# Mutating a minibinder against a bacterial TerB family tellurite resistance protein

The target, a TerB family tellurite resistance protein or one domain of it: METKQKLPDLTREEFEVFLLIYVGHVDYNFSENEKEFIKKRTAPATFTKLFSLFLQNNDFFSLKIILKHKDKYYDSEESRHKLFLLLKDIFHIDGEYSRIEKVFVSFFQRLPNF

The starting design, an 83-residue minibinder: HKVLEEAIKIFEEKDETVPVEEAKKIIEKALEKVKKEGNELAYNLLNILYVFVDSFEDKGVVSKKDLVELLEEMEEVIEEKEN

Predicted complex (target, then binder):
Amino acid sequence: METKQKLPDLTREEFEVFLLIYVGHVDYNFSENEKEFIKKRTAPATFTKLFSLFLQNNDFFSLKIILKHKDKYYDSEESRHKLFLLLKDIFHIDGEYSRIEKVFVSFFQRLPNF
Amino acid sequence: HKVLEEAIKIFEEKDETVPVEEAKKIIEKALEKVKKEGNELAYNLLNILYVFVDSFEDKGVVSKKDLVELLEEMEEVIEEKEN
């Protein structure tokens, strides 16, 4: 029931963890290298919280969470650059995500007001 | 991928801009087909496209060029995984 769920409010750091978890899982090959990369950037409790949140939601709702916080945190050229650097970092861990990186970069660059 | 190619052909027949409601219906039909096939990667990619279109709700239309180019990029991802 999509209408029953409220989009959570995440801090910038929590949002970035959630984003990295989501994009790392898109092709269902969320590697231990990718998990370790994310865990190095945040506290274990934060990772557990956001991974649980990811598992509780379908892909549509997860993307709506991402778009909500994209508008909140990535409204400047500098912050948008940081977003693309984060995407580059996680997609290049295993080398096999280069084409998925292109999809997400294109997705964000083509969004209204991005 | 057959479902994404069908969607590309449908969008290519459209004007330069596509009404958001029309684009959503096309993507929803593609999502249903891919869900029945059990192709989780294609399903996830089409959900990304659906959310992209939803982001244009205030404008009411979305670019045909953007829809086709995103779908082509998504096909490249699927072909890479399926080879």

The site is mostly helical. Its hydrophobic middle includes the target's Phe60, Leu63, Leu67, Val103, Phe104 and Phe107. Around that lie a loop bearing Asp27 and Tyr28, the acidic Asp59, the basic Lys64, Arg99, Lys102 and Arg110, and a loop bearing Leu111 and Pro112. The binder covers this surface with its helix 3 (contact residues from 40 to 56) and helix 4 (from 66 to 81).

Every structure here, and every gain, loss or tie, is a computed estimate rather than a measurement. Mutations are always in the binder, and each mutant is built on and compared with the best design so far, the current lead.

## Val77→Ala

Under Val77→Ala, predicted affinity for the target goes up. Val77, on helix 4, rests against the target's Arg99 and Ile100, and alanine keeps the same partners, so the contacts alone don't explain the gain. My inference is that space is tight here and a methyl group fits more easily than a branched side chain. Alanine is also the better helix former. This mutant becomes the current lead.

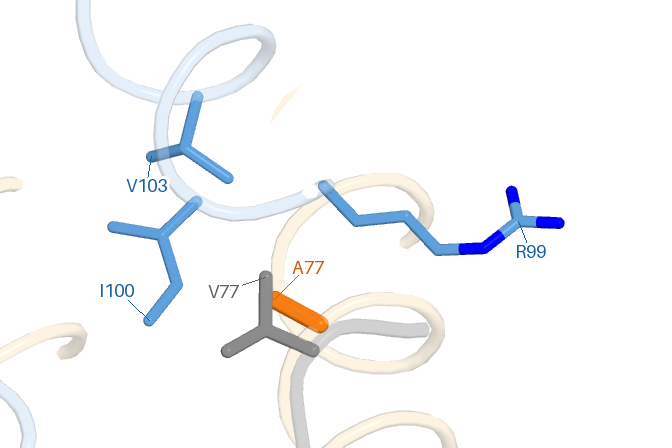
Val77→Ala beside the target's Arg99, Ile100 and Val103, with the old side chain gray, the new one orange and target residues blue. Here and below, any dashes link polar atoms that lie close in one sampled model; only those that persist from model to model count as bonds in the text.

## Glu40→Val and Ser55→Tyr

Carrying Glu40→Val and Ser55→Tyr, the binder forms a modelled interaction that is weaker than that of the current lead. The mutations sit at opposite ends of the helix 3 contact strip. Glu40 lies against the target's Tyr28, and valine touches Asp27 as well. Ser55 meets the target's Pro112, and tyrosine extends that to Leu111. The binder's Asn44 also picks up packing against the target's Val26.

So extra contact need not mean a better design. Greasy or bulky groups may suit these edges poorly, but I can't separate the two mutations. Neither is kept.

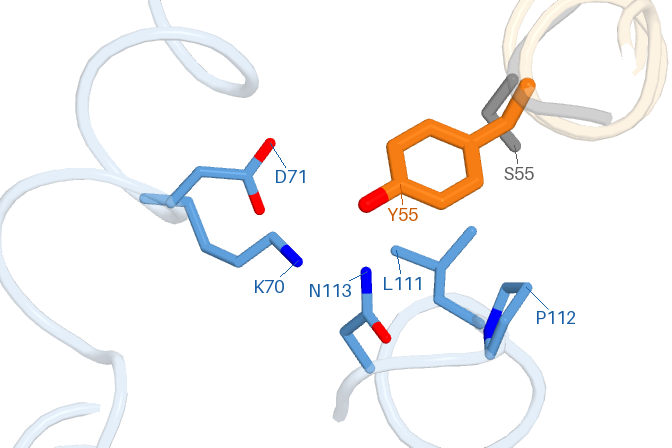
Ser55→Tyr with the target's Lys70, Asp71, Leu111, Pro112 and Asn113.

## Ala77→Leu

Ala77→Leu, compared with the current lead, is predicted to reduce affinity sharply. Alanine sits against the target's Arg99 and Ile100, whereas the leucine mutant yields no reliable bound arrangement, so there are no new contacts to interpret. The order of alanine, then valine, then leucine suggests a size limit: a longer side chain probably keeps helix 4 from settling onto the target. Ala77 stays.

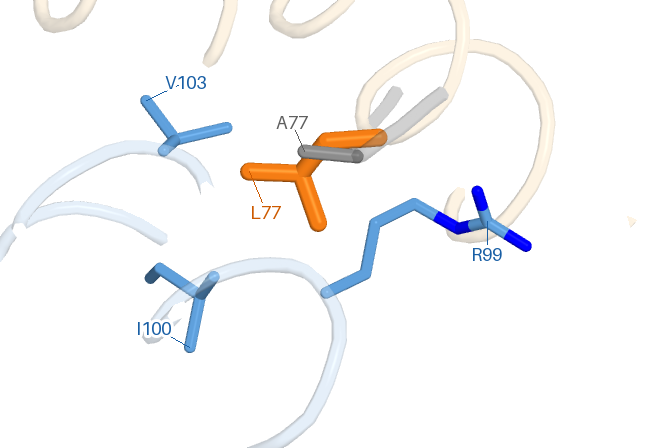
Ala77→Leu near the target's Arg99, Ile100 and Val103.

## Phe52→Leu

In the Phe52→Leu variant, predicted recognition of the target is about equal to that of the current lead. Both side chains reach from helix 3 to the target's Phe107, Arg110 and Leu111. The binder's other residues adjust: Val51 now touches Phe107, and Leu70 trades the target's Ser106 and Arg110 for Val103. Hydrophobic bulk seems to be enough at position 52, with no need for a ring. With nothing gained, the lead keeps Phe52.

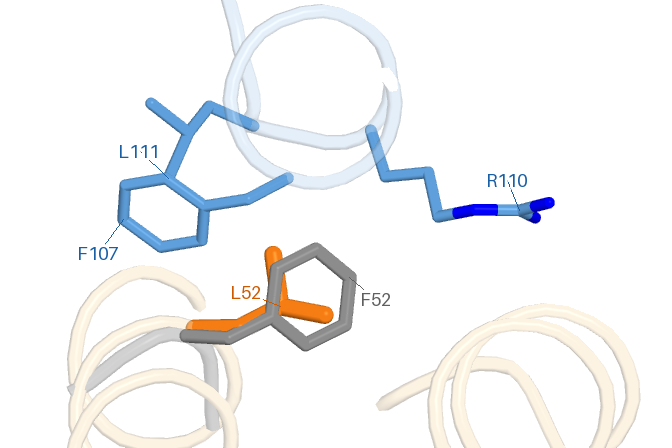
Phe52→Leu with the target's Phe107, Arg110 and Leu111.

## Glu40→Lys and Asn47→Thr

The affinity prediction for Glu40→Lys with Asn47→Thr is an improvement over the current lead. Lys40 lies on the target's Tyr28 just as glutamate does, though its positive charge may be more comfortable near the target's Asp27. In the middle of helix 3, Asn47 touches only the target's Asp59, while threonine also reaches Phe60, plausibly through its methyl group. The binder's Asn44 gains a hydrogen bond to Asp59 too.

This mutant alone can't tell us which mutation is responsible. Both are carried forward, together with Ala77.

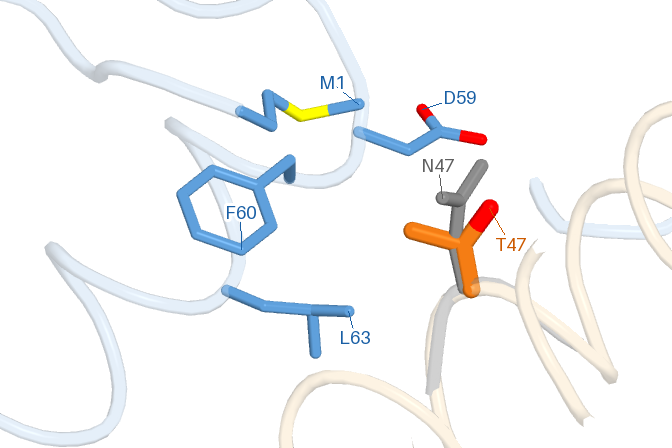
Asn47→Thr among the target's Met1, Asp59, Phe60 and Leu63.

## Leu45→Gly and Glu69→Lys

Here's what Leu45→Gly plus Glu69→Lys does to this binder: it lowers predicted affinity by a large margin. Leu45, on helix 3, only grazes the target's Val103, and glycine makes no consistent contact. Glu69, on helix 4, forms a salt bridge with the target's Arg110. Lysine still lies against that arginine but cannot pair with it, and the bridge from the binder's Glu73 to Arg110 disappears too.

Either mutation could be costly, since one puts like charges together and the other may loosen the helix and its packing within the binder. Both are dropped.

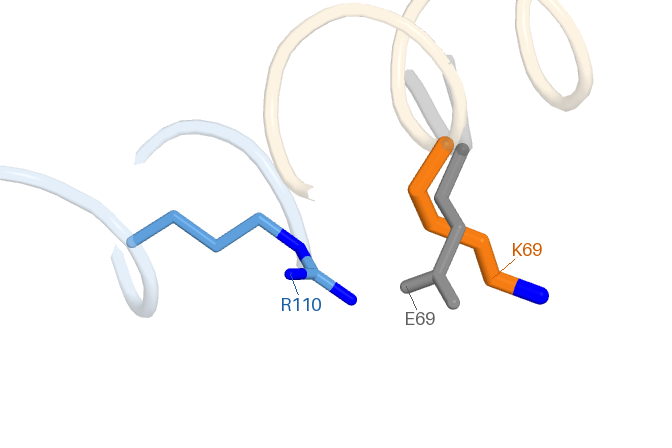
Glu69→Lys next to the target's Arg110.

## Asn44→Ser

Under Asn44→Ser, predicted affinity holds roughly steady. Asn44, on helix 3, hydrogen bonds to the target's Val26 backbone and to Asp59, and leans on Tyr28. Serine gives up the Tyr28 contact, but its hydroxyl maintains the hydrogen bonding. That suggests a compact polar group is what this spot needs. The lead retains Asn44.

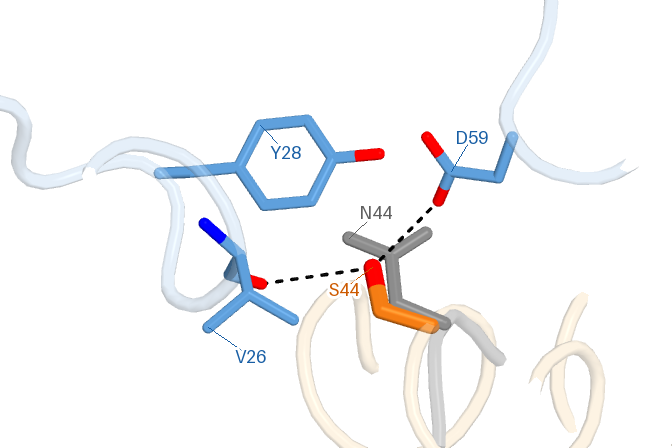
Asn44→Ser with the target's Val26, Tyr28 and Asp59.

## Lys40→Arg and Phe56→Leu

Carrying Lys40→Arg and Phe56→Leu, the binder is expected to interact far more weakly than the current lead does. Arg40 keeps lysine's charge and its contact with the target's Tyr28. At the far end of helix 3, Phe56 packs against the target's Pro112, while leucine only brushes Leu111, Pro112 and Asn113.

The binder also moves on the target. Its Leu49, Leu70 and Met74 come onto the target's Phe107, while its Leu41 leaves Asp27, Asn44 loses the bond to Asp59, and Phe52 leaves Arg110. The contacts make position 56 the likelier cause, though a double mutant can't establish that. Neither mutation is kept.

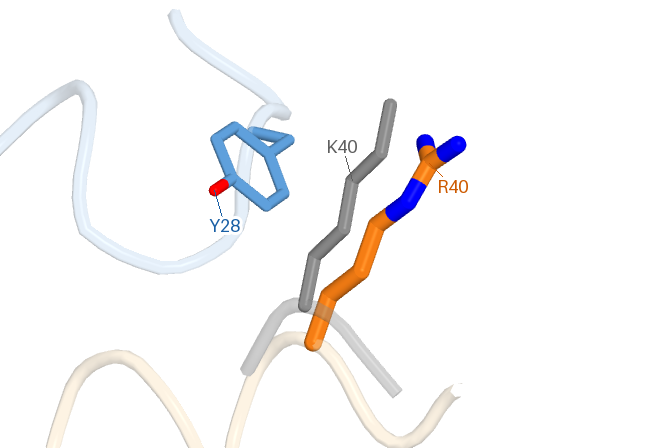
Lys40→Arg beside the target's Tyr28.

## Glu76→Gln

Glu76→Gln, compared with the current lead, is predicted to more or less preserve affinity. Glu76, on helix 4, is salt-bridged to the target's Arg99 and Lys102. Neutral glutamine loses that pairing and hardly reaches Arg99, while the binder's Lys81 gains contact with the target's Ile100. Exposed salt bridges often contribute little because water solvates the separated charges well, which may be the case here. The lead is unchanged.

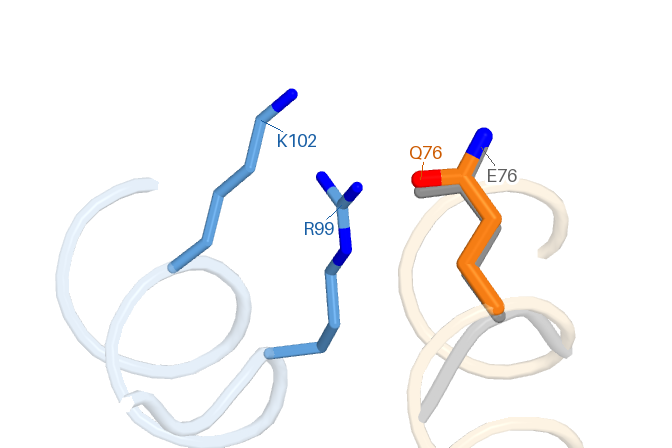
Glu76→Gln with the target's Arg99 and Lys102.

## Leu70→Tyr

In the Leu70→Tyr variant, modelled recognition of the target is much poorer than in the current lead. Leu70, on helix 4, lies against the target's Ser106 and Arg110. Tyrosine keeps those, adds Val103 and Phe107, and hydrogen bonds to their backbone. The binder's Val51 also gains Phe107, and its Glu80 bridges to the target's Arg99.

That looks attractive locally, but the binder's Leu41, Ser55 and Asp66 lose their packing on the target's Asp27, Pro112 and Arg110, respectively. I infer that fitting a large ring in the middle strains the fit at the edges. Leu70 stays.

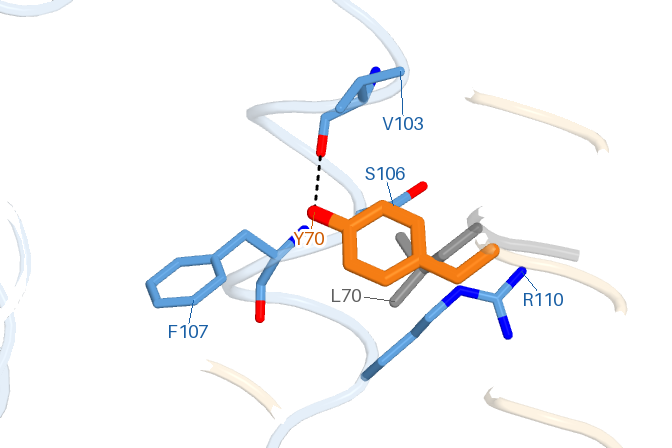
Leu70→Tyr against the target's Val103, Ser106, Phe107 and Arg110.

## Thr47→Asn

The affinity prediction for Thr47→Asn is a decline from the current lead. Restoring asparagine keeps the contact with the target's Asp59 but loses Phe60, and the binder's Asn44 no longer hydrogen bonds to Asp59. Because Lys40 is still present, this isolates position 47 and shows that threonine helps in the model, perhaps by offering a small nonpolar surface to Phe60. Whether Lys40 adds anything remains open. Thr47 is retained.

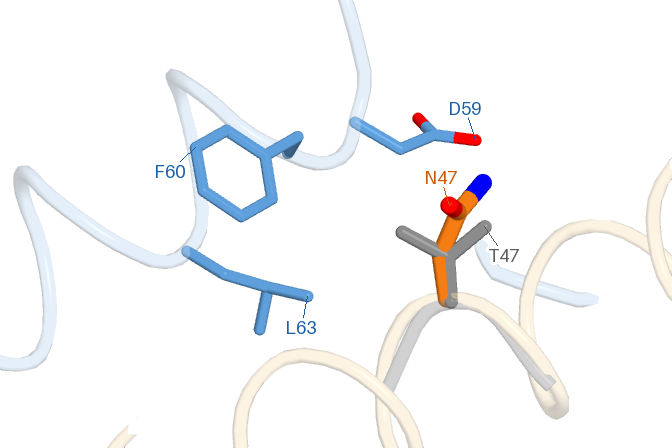
Thr47→Asn with the target's Asp59, Phe60 and Leu63.

## Leu41→Lys

Here's what Leu41→Lys does to this binder: it lowers computed affinity. Leu41, on helix 3, touches the target's Asp27 and Ile100. Lysine touches the same residues but forms no salt bridge with the aspartate. Meanwhile the binder's Lys81 loses its own bridge to Asp27, and Asn44 loses its bond to Asp59. A new contact from the binder's Leu45 to Ile100 does not compensate. Leucine probably suits the nonpolar Ile100 better, and another positive charge may disturb Lys81. Leu41 stays.

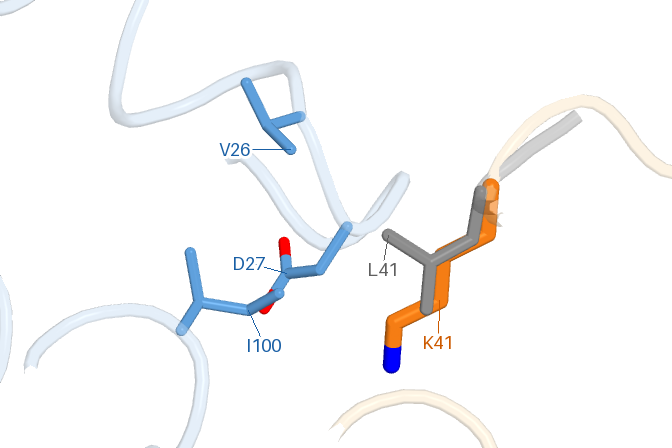
Leu41→Lys near the target's Val26, Asp27 and Ile100.

## Phe56→Leu

Under Phe56→Leu alone, predicted affinity drops steeply. The ring's packing against the target's Pro112 gives way to a glancing touch on Leu111, and again the binder shifts. Its Leu49 and Leu70 move onto the target's Phe107, while its Ser55 leaves Pro112, Asn44 loses Asp59, and Glu76 loses Lys102.

This mutation is therefore enough to produce a loss like that of the earlier double mutant, without Arg40. Aromatic rings stack well on proline, and I suspect this pairing holds the end of helix 3 in place. Phe56 is kept.

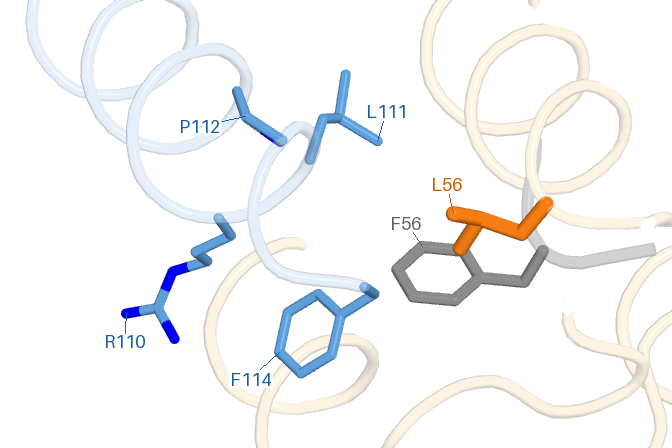
Phe56→Leu with the target's Arg110, Leu111, Pro112 and Phe114.

## Thr47→Leu and Glu73→Phe

Carrying Thr47→Leu and Glu73→Phe, the binder makes a predicted interaction weaker than the current lead's. Leu47 meets the target's Asp59 and Phe60, as threonine does. Glu73, on helix 4, packs against the target's Lys102, hydrogen bonds to Ser106 and forms a salt bridge with Arg110. Phenylalanine merely rests on Lys102 and Ser106. Losing those polar interactions is a plausible cause, but leucine could also be too large or too greasy beside Asp59. Both mutations are dropped.

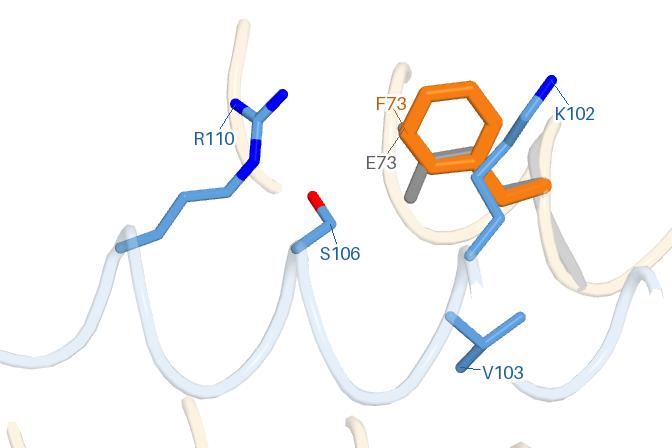
Glu73→Phe among the target's Lys102, Val103, Ser106 and Arg110.

## Glu76→Trp

Glu76→Trp, compared with the current lead, is predicted to leave affinity about the same. Tryptophan replaces the salt bridges to the target's Arg99 and Lys102 with packing on Arg99. Since glutamine is tolerated too, position 76 seems to have room to spare and little need for charge. The binder's Asn44 also loses its bond to the target's Asp59 here, so that bond alone is unlikely to explain the losses in other mutants. Glu76 remains.

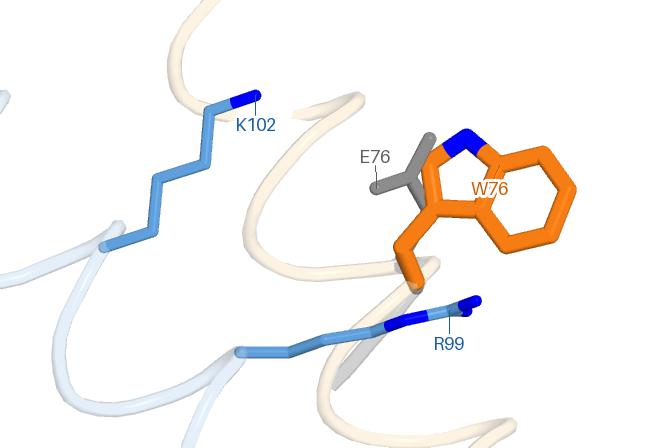
Glu76→Trp with the target's Arg99 and Lys102.

## Asp66→Gln

In the Asp66→Gln variant, computed recognition of the target roughly equals that of the current lead. Asp66, early in helix 4, packs and forms a salt bridge with the target's Arg110, and glutamine keeps only the packing. The binder's Glu69 and Glu73 still pair with that arginine, which may make this charge redundant. The lead keeps Asp66.

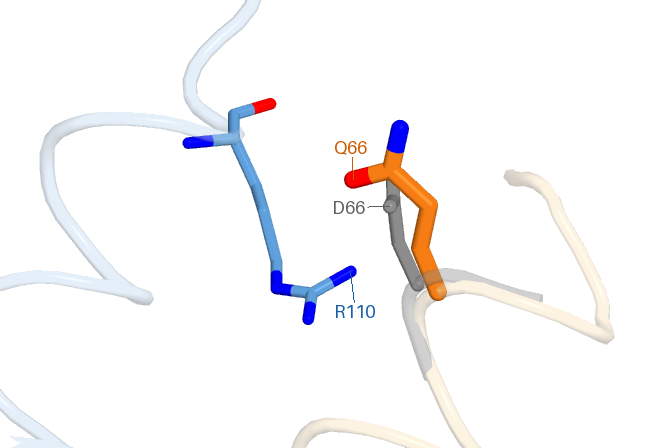
Asp66→Gln next to the target's Arg110.

## Asn44→Tyr

The affinity prediction for Asn44→Tyr is a large decline from the current lead. Tyrosine hydrogen bonds to the target's Tyr22 and packs against Tyr22, Val26 and Asp59, but gives up asparagine's hydrogen bonds to the Val26 backbone and Asp59, along with the Tyr28 contact. The binder's Lys40, Leu41 and Ile48 come away from the target's Tyr28, Asp27 and Leu63, although its Lys81 gains Ile100. Given that serine is tolerated, the ring is probably too large and pries this part of helix 3 away. Asn44 stays.

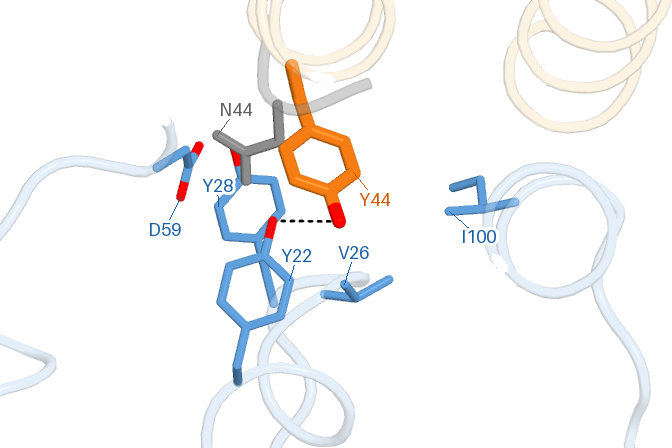
Asn44→Tyr among the target's Tyr22, Val26, Tyr28, Asp59 and Ile100.

## Thr47→Tyr and Glu80→Ser

Here's what Thr47→Tyr with Glu80→Ser does to this binder: it greatly lowers predicted affinity. Tyr47 has the same target partners as threonine, Asp59 and Phe60, and the binder's Asn44 loses its bond to Asp59. Late in helix 4, Ser80 still touches the target's Arg99 but lacks glutamate's hydrogen bond to its backbone. Crowding at position 47 would fit the leucine result, yet both larger residues come with a second mutation, so this is only a suspicion. Neither mutation is adopted.

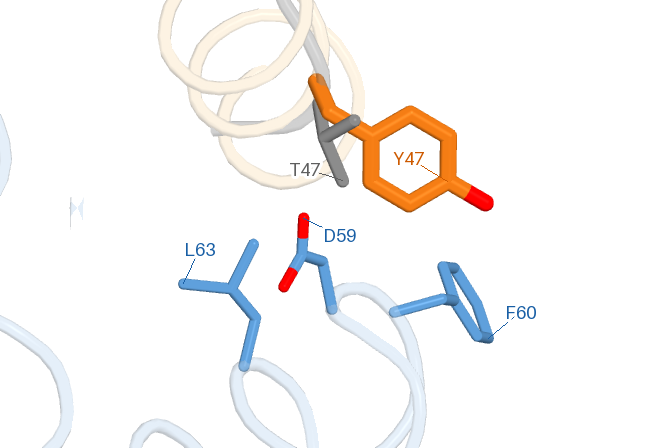
Thr47→Tyr with the target's Asp59, Phe60 and Leu63.

## The final design

The best design overall carries Glu40→Lys, Asn47→Thr and Val77→Ala. It is predicted to bind far better than the starting design, and its interface is modelled with confidence.

Its sequence: HKVLEEAIKIFEEKDETVPVEEAKKIIEKALEKVKKEGNKLAYNLLTILYVFVDSFEDKGVVSKKDLVELLEEMEEAIEEKEN

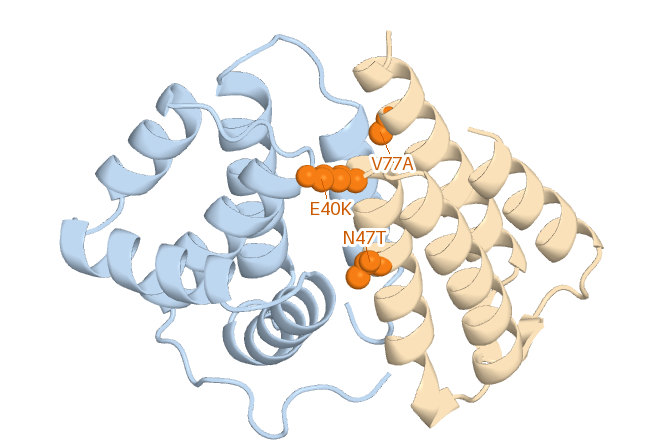
The whole final complex, with the target pale blue, the binder pale orange and the side chains that differ from the start as orange spheres.

## What this target wants from a binder

The predictions favor a hydrophobic strip on helix 3. The binder's Ile48, Tyr50 and Val51, none of them varied here, cover the patch formed by the target's Phe60, Leu63, Leu67, Phe104 and Phe107. Binder position 52 takes phenylalanine or leucine, but position 56 strongly prefers phenylalanine against the target's Pro112. Leucine beats lysine at position 41 and beats tyrosine at position 70.

Elsewhere the models favor compact binder side chains: alanine at 77 against the target's Arg99 and Ile100, threonine at 47 between Asp59 and Phe60, and asparagine or serine at 44 to hydrogen bond with the Val26 backbone. Lys40 is acceptable, with no isolated benefit.

On helix 4, keeping Glu69, Glu73 and Glu80 opposite the target's basic residues is the cautious choice, although each is changed only in a double mutant. The charges at binder positions 66 and 76 appear individually dispensable. Above all, the predictions argue against bulky replacements at 44, 70 and 77 and against losing the ring at 56, even when the new side chain seems to touch more of the target.